User: An arginine sits among glutamates on a helix of my target, a YCII-related domain-containing protein from the Terrabacteria group. What suits an antibody Fv to that surface?

Target: MKYLFLLYGTPLDEQSAEEQRETYTAYKAANEALAKAGVLIDCAPLQPVSASTTVQVRDGETLLTDGPAAEIKEHFGGYTLVECADLDEALRWAALMPAANGGSVEVRPLVPVEVPA

Starting Fv: VH: DVQLQESGPSLVKPSQTLSLTCSVTGDSITSYAWSWIRKFPGNRLEYMGYVNLFGSAYYNPSLKSRISITRDTSKNQYYLDLNSVTTEDTATYYCANDYFDYWGQGTLVTVSA VL: DIVLTQSPATLSVTPGNSVSLSCRASQSVGNRLHWYQQKSHESPRLLIKAASTRASGIPSRFSGSGSGTDFTLSINSVETEDFGMYFCQQSKSKNVTFGGGTKLEIK

Predicted starting complex, target first:
């Protein structure tokens, strides 16, 4: 079963260069542990919300707005996608993510869908 | 072993743009943040800013209107552009990594008419 | 900006004696205070990171102490190769700052 970890913590643009390296190193170590266990599918940090653009289509018109689509939970900074046996296992892996210590990790099961080739 | 080497002009005229390159060997430029620091006559050090491991930059507020720090991952280089220089920008310019445990040798840039 | 004030500005010492260099921060930096040596015509060299941890290859005669706002670099039994400039640097804020330096010179 696949689970998405939504990682909430201090945005990179609020961190010093030293703190950014500490954060990157901690996530690299956690993701390597997940990969060694064979549960890691994908992961990426996100740019700050100031880099986001929202796209809507209304009456056939494409509308582009700087910023996030709606007010999102503050400091959403990245994701990790895992495949493991059940939610209890997913929660044990989520607790190893650095965001769990200084912020939050939201664990959401995926709905299985077919992805076009 | 990580090594850094600054390159660029040693003499720049007032009002021009000072452009420097830092060449990095021994590791990928995408692994860390990379900084520019300058040392004025009289031994005062000033942090100028960085480009992070994702290509985003931070600038010292005192320089923010004049400075650009960028990188080219295919060349493993990062760059300093400082616009509208005056004689007060005369300094030795250093590139360094995020923990400041690796420094370039420094390059003296003189701003003079 | 976090201002780092180093004292004394110049310290004259006979080789073999021990010295202490001071760095005071205008606000707390926790342990994010680092020490560098710069000799004439050389780049800065990291001596102590995170207030008290010696960098790789740094002799044990160098030690650092302190936290918050008051920090000390100690050099036991100064050697002739130790003369030069010493800087403190804080990494607590995004705008990194350096102290004005202490010149260590032969007495």
């Amino acid at each position: 079963m696949k689970y998405l970890f939504l990682l909430y913590g201090t945005p990179l643009d609020e961190q010093s260069a030293e703190e950014q390296r500490e954060t990157y190193t901690a996530y690299k170590a956690a993701n390597e542990a997940l990969a060694k266990a064979g549960v890691l599918i994908d992961c990426a940090p996100l740019q700050p919300v100031s880099a986001s653009t929202t796209v809507q289509v209304r009456d056939g018109e494409t509308l582009l707005t700087d910023g996030p689509a709606a007010e999102i939970k503050e400091h959403f900074g990245g994701y990790t996608l895992v495949e493991c046996a059940d939610l209890d296992e997913a929660l044990r892996w989520a607790a190893l993510m650095p965001a769990a210590n200084g912020g939050s990790v939201e664990v959401r099961p995926l709905v299985p869908v077919e992805v076009p080739a | 072993d990580v090594q850094l080497q600054e390159s660029g002009p040693s003499l720049v005229k007032p009002s021009q743009t000072l452009s420097l390159t830092c060449s990095v060997t021994g590791d990928s430029i995408t692994s860390y943040a990379w900084s520019w620091i300058r040392k004025f006559p009289g031994n005062r050090l000033e942090y100028m800013g960085y480009v992070n491991l994702f290509g985003s930059a931070y600038y010292n507020p005192s320089l923010k209107s004049r400075i650009s720090i960028t990188r080219d991952t295919s060349k493993n280089q990062y760059y300093l552009d400082l616009n509208s220089v005056t004689t007060e920008d005369t300094a030795t310019y250093y590139c360094a990594n995020d923990y400041f445990d690796y420094w370039g040798q420094g390059t003296l840039v003189t701003v003079s008419a | 900006d976090i201002v780092l004030t180093q004292s004394p500005a110049t310290l004259s010492v006979t080789p073999g004696n021990s010295v202490s260099l001071s760095c005071r921060a205008s606000q707390s930096v926790g342990n994010r205070l680092h020490w560098y040596q710069q000799k004439s015509h050389e780049s800065p060299r990291l001596l102590i990171k995170a207030a008290s941890t010696r960098a790789s290859g740094i002799p044990s005669r160098f030690s650092g102490s302190g936290s918050g706002t008051d920090f000390t670099l100690s050099i036991n039994s100064v050697e002739t190769e130790d003369f030069g400039m010493y800087f403190c640097q804080q990494s607590k804020s995004k705008n990194v700052t350096f102290g004005g330096g202490t010149k260590l010179e032969i007495k």

Expert: That is Arg21, near Glu18 and Glu22. Every structure and outcome here is computed from models of the interface, not measured. Numbering is sequential along each chain, with H: for heavy, L: for light and no prefix for the target. Each mutant is compared with the baseline, the best design so far.

User: What happens with H:Ala33 to Val, H:Tyr50 to His and L:Lys94 to Thr together?

Expert: The mutant is a poorer predicted binder, with no reliable placement on the target. In the baseline, H:Ala33 grazes Ala17, H:Tyr50 hydrogen-bonds to Gln20 and the Gln15 backbone, and L:Lys94 lies along Glu14 to Ser16, bonding to the Asp13 backbone. No single mutation can be blamed.

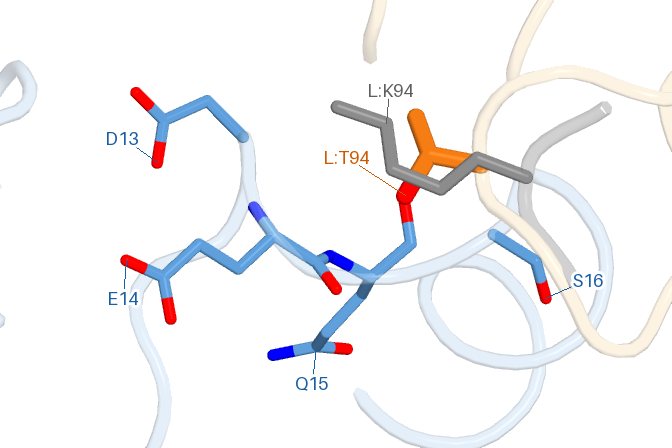
L:Lys94 to Thr near Asp13 to Ser16, with the old side chain gray, the new one orange and target residues blue. Throughout, dashed lines are the polar contacts of just the one model drawn; the text counts only contacts that most of the models share.

User: And H:Tyr50 to Phe alone?

Expert: Predicted affinity is higher, so this becomes the baseline. Without its hydroxyl, this CDR-H2 ring gives up its hydrogen bonds but rests against Ser16, Ala17 and Gln20. Close nonpolar contact may be worth more here than those bonds.

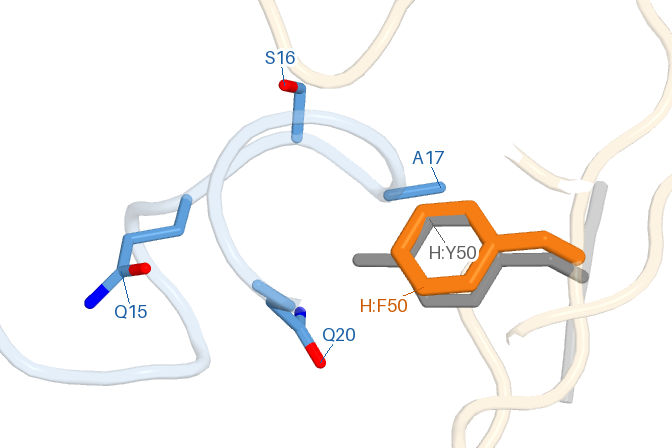
H:Tyr50 to Phe beside Gln15, Ser16, Ala17 and Gln20.

User: What about H:Tyr99 to Trp, in CDR-H3?

Expert: It is predicted to destabilize the complex. Tryptophan keeps tyrosine's contacts with Glu18 and Arg21 but misses Glu22, and L:His34 loses its hydrogen bond to Glu18. The larger ring may disturb this polar cluster.

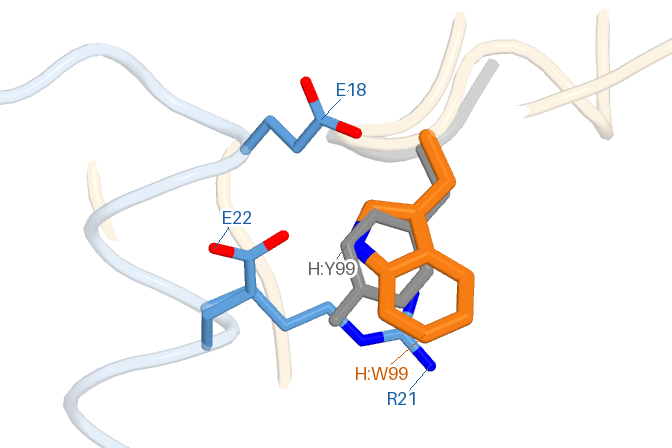
H:Tyr99 to Trp with Glu18, Arg21 and Glu22.

User: How does H:Phe50 to Ile fare?

Expert: Predicted affinity is lower. Where the ring covers Ser16, Ala17 and Gln20, isoleucine only brushes Ala17, and H:Asn52 loses its hydrogen bond to Gln20. Hydrophobicity without the ring's reach seems insufficient.

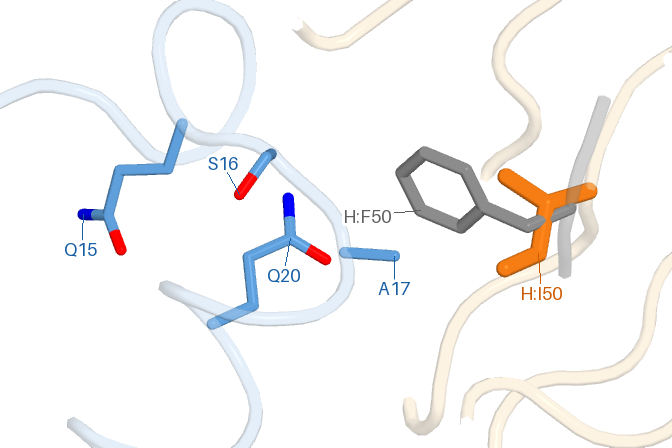
H:Phe50 to Ile near Ser16, Ala17 and Gln20.

User: Suppose H:Leu53 goes to Phe?

Expert: That is a better predicted binder and the new baseline. Leucine meets only Tyr24, whereas phenylalanine spans Gln20, Arg21 and Tyr24, probably because a broad ring can cover more of the helix face. Neighboring H:Phe54 also trades Leu12 for Tyr24.

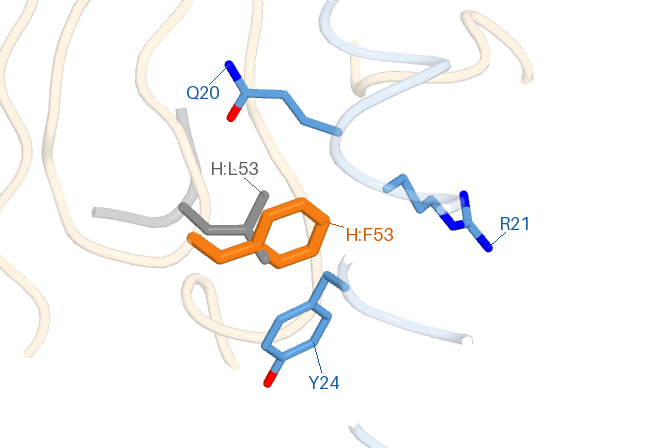
H:Leu53 to Phe beside Gln20, Arg21 and Tyr24.

User: What does H:Phe54 to Asp do?

Expert: Predicted affinity is far lower, and the model finds no trustworthy arrangement of the complex. The phenylalanine lies against Tyr24 and Pro45. A short carboxylate would presumably lose that packing and be costly to bury there.

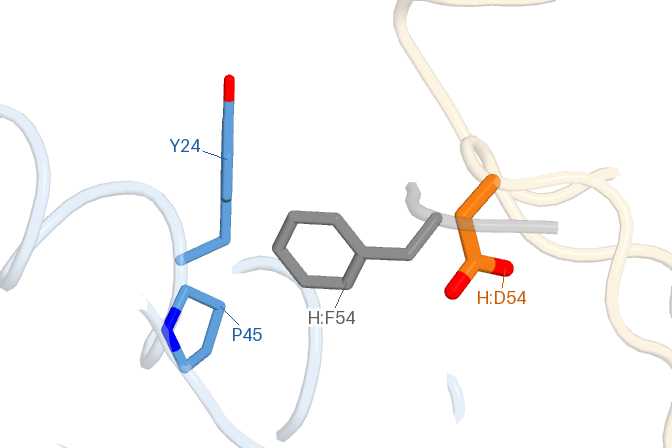
H:Phe54 to Asp near Tyr24 and Pro45.

User: And H:Asn52 to Thr?

Expert: This mutant is a poorer predicted binder. Asparagine hydrogen-bonds to Gln20, which threonine hardly reaches, and H:Phe54 slips from Tyr24 to Leu12. The longer amide may help hold CDR-H2 in position.

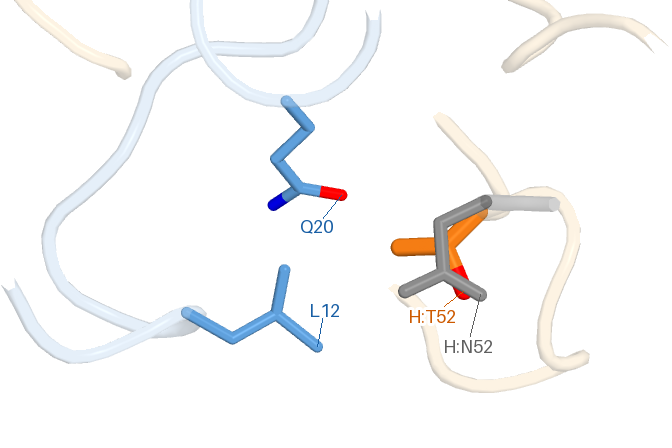
H:Asn52 to Thr with Leu12 and Gln20.

User: What if H:Phe50 to Tyr, H:Phe54 to Arg and H:Tyr99 to Phe are combined?

Expert: They are predicted to destabilize the complex greatly, leaving no dependable model of its contacts. The original rings meet Ser16, Ala17 and Gln20 from H:50, Tyr24 and Pro45 from H:54, and Glu18 and Arg21 from H:99. Charge at H:54 is a suspect, given the aspartate result, but its effect is not isolated.

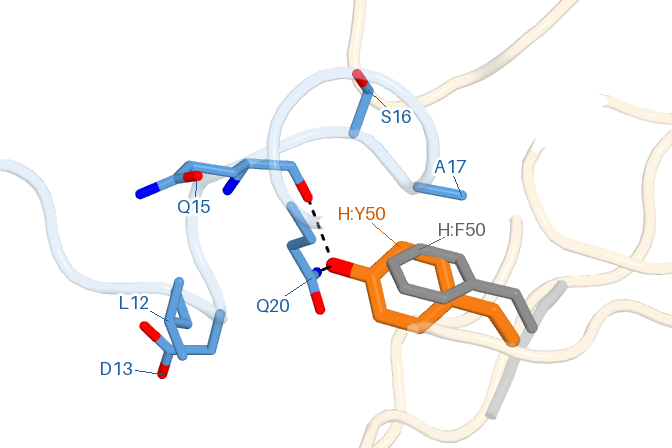
H:Phe50 to Tyr near Leu12, Asp13, Gln15, Ser16, Ala17 and Gln20.

User: How about H:Phe50 to Ile now that H:Phe53 is present?

Expert: It is a much poorer predicted binder. Isoleucine again gives up the ring's contacts for a faint touch on Ala17, and the H:Asn52 bond to Gln20 breaks. H:Tyr32 also leaves Arg21 and H:Phe54 leaves Tyr24, suggesting that the ring at H:50 supports contacts well beyond its own.

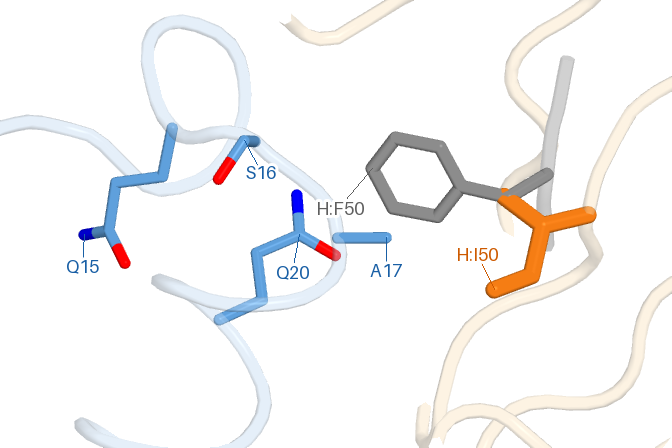
H:Phe50 to Ile beside Gln15, Ser16, Ala17 and Gln20.

User: In CDR-L3, what about L:Ser91 to Gly?

Expert: It is predicted to stabilize the complex and is carried forward. The backbone hydrogen bond to Ser16 stays, while serine's packing and hydrogen bond with Glu18 disappear. The contacts don't explain the gain, though glycine might ease crowding or backbone strain.

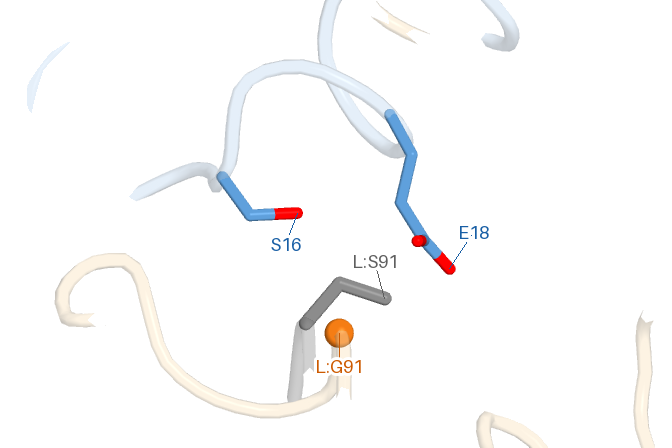
L:Ser91 to Gly with Ser16 and Glu18.

User: And H:Phe53 back to Leu?

Expert: Predicted affinity is lower. The ring's spread across Gln20, Arg21 and Tyr24 gives way to no lasting contact, which supports the idea that this position needs a broad side chain.

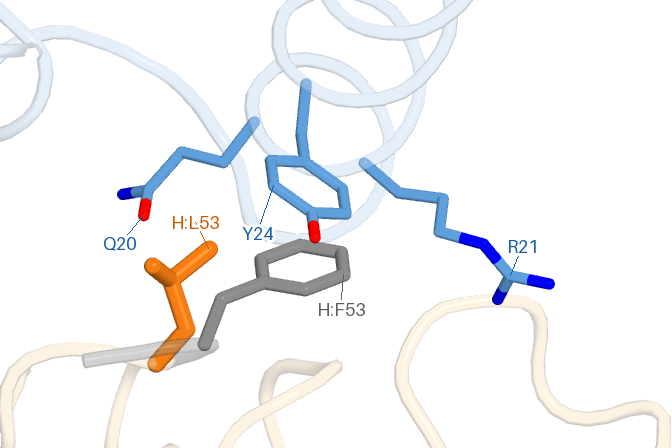
H:Phe53 to Leu near Gln20, Arg21 and Tyr24.

User: What about H:Phe50 back to Tyr, by itself?

Expert: That is predicted to destabilize the complex. Tyrosine keeps Ala17 and hydrogen-bonds to Gln20, but no longer nestles against Ser16 or Gln20. The bond apparently fails to repay the cost of accommodating a hydroxyl.

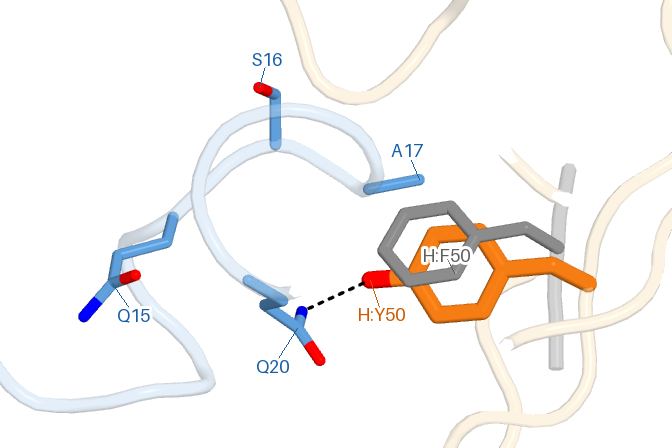
H:Phe50 to Tyr with Gln15, Ser16, Ala17 and Gln20.

User: How does H:Ala33 to Val do alone, in CDR-H1?

Expert: Predicted affinity is essentially unchanged, so the baseline stays. Valine firms up alanine's light contact with Ala17 and H:Tyr99 gains a hydrogen bond to Glu22, but H:Phe50 loses Ser16. These shifts may cancel.

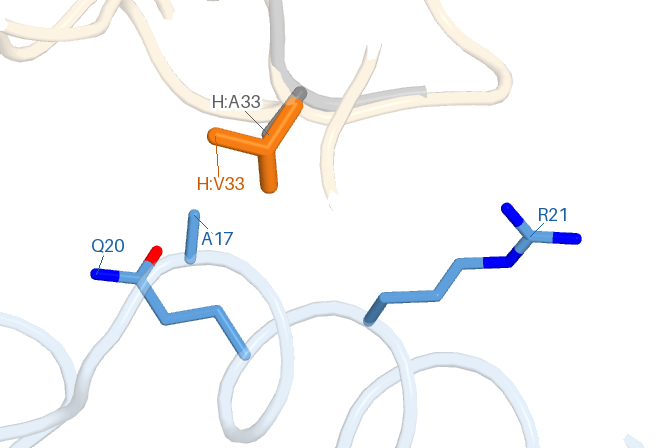
H:Ala33 to Val beside Ala17, Gln20 and Arg21.

User: And H:Ala33 to Val with H:Phe54 to Ile and H:Phe100 to Leu?

Expert: The mutant is a better predicted binder, and all three mutations enter the baseline. Valine now meets both Ala17 and Gln20. H:Ile54 keeps Leu12 and Pro45 but exchanges Tyr24 for Gln47, with which it forms a backbone hydrogen bond. H:Ser31 and H:Tyr32 take up Tyr24, the serine with a hydrogen bond. Neither residue at H:100 holds a contact with the target. The rearrangement around Tyr24 may help, but no mutation can take the credit alone.

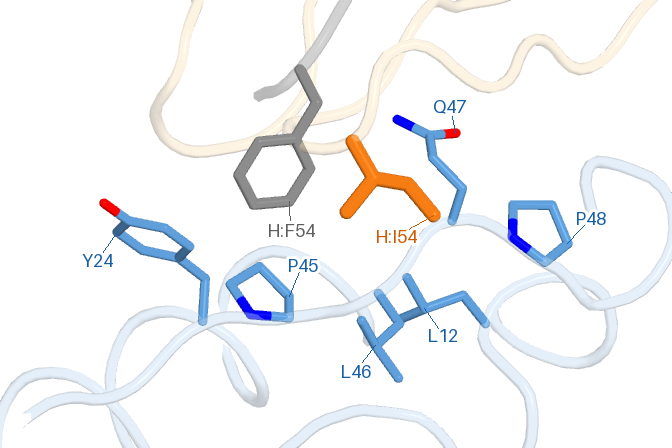
H:Phe54 to Ile among Leu12, Tyr24, Pro45 and Gln47.

User: What does H:Phe50 to Leu do?

Expert: Predicted affinity is lower. Leucine retains Ala17 but loses Gln20, and H:Ile54 stops packing against Gln47. Like isoleucine, it seems unable to fill the ring's space.

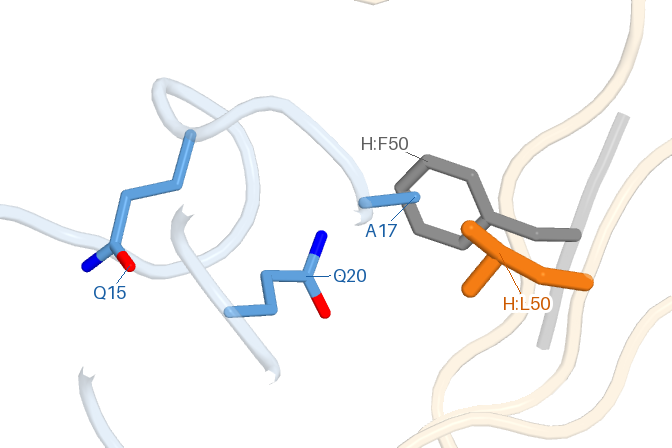
H:Phe50 to Leu near Gln15, Ala17 and Gln20.

User: Which design is best overall?

Expert: The one carrying H:Val33, H:Phe50, H:Phe53, H:Ile54, H:Leu100 and L:Gly91. It is a far better predicted binder than the start, with a confidently modelled interface.

Its sequence: VH: DVQLQESGPSLVKPSQTLSLTCSVTGDSITSYVWSWIRKFPGNRLEYMGFVNFIGSAYYNPSLKSRISITRDTSKNQYYLDLNSVTTEDTATYYCANDYLDYWGQGTLVTVSA VL: DIVLTQSPATLSVTPGNSVSLSCRASQSVGNRLHWYQQKSHESPRLLIKAASTRASGIPSRFSGSGSGTDFTLSINSVETEDFGMYFCQQGKSKNVTFGGGTKLEIK

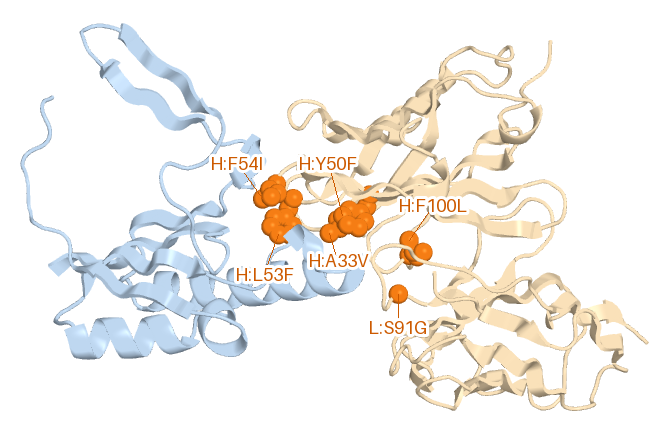
The final complex, with the target pale blue, the binder pale orange and side chains that differ from the start as orange spheres.

User: So what does this target want from a binder?

Expert: The predictions favor phenylalanine at H:50 over Ala17 and Gln20, another at H:53 across Gln20 and Tyr24, and asparagine at H:52 bonding to Gln20. H:54 suits a hydrophobic side chain against Leu12 and Pro45, and glycine is preferred to serine at L:91.

The charged stretch of helix has complementary partners in the models. H:Asp98 forms a salt bridge with Arg21, L:Arg32 pairs with Glu18 and Glu22, and L:His34 hydrogen-bonds to Glu18, though none of the three is varied here. H:Tyr99 lies across the same stretch.

The predictions argue against tyrosine, isoleucine or leucine at H:50, threonine at H:52, leucine at H:53, tryptophan at H:99, and aspartate, or possibly any charge, at H:54.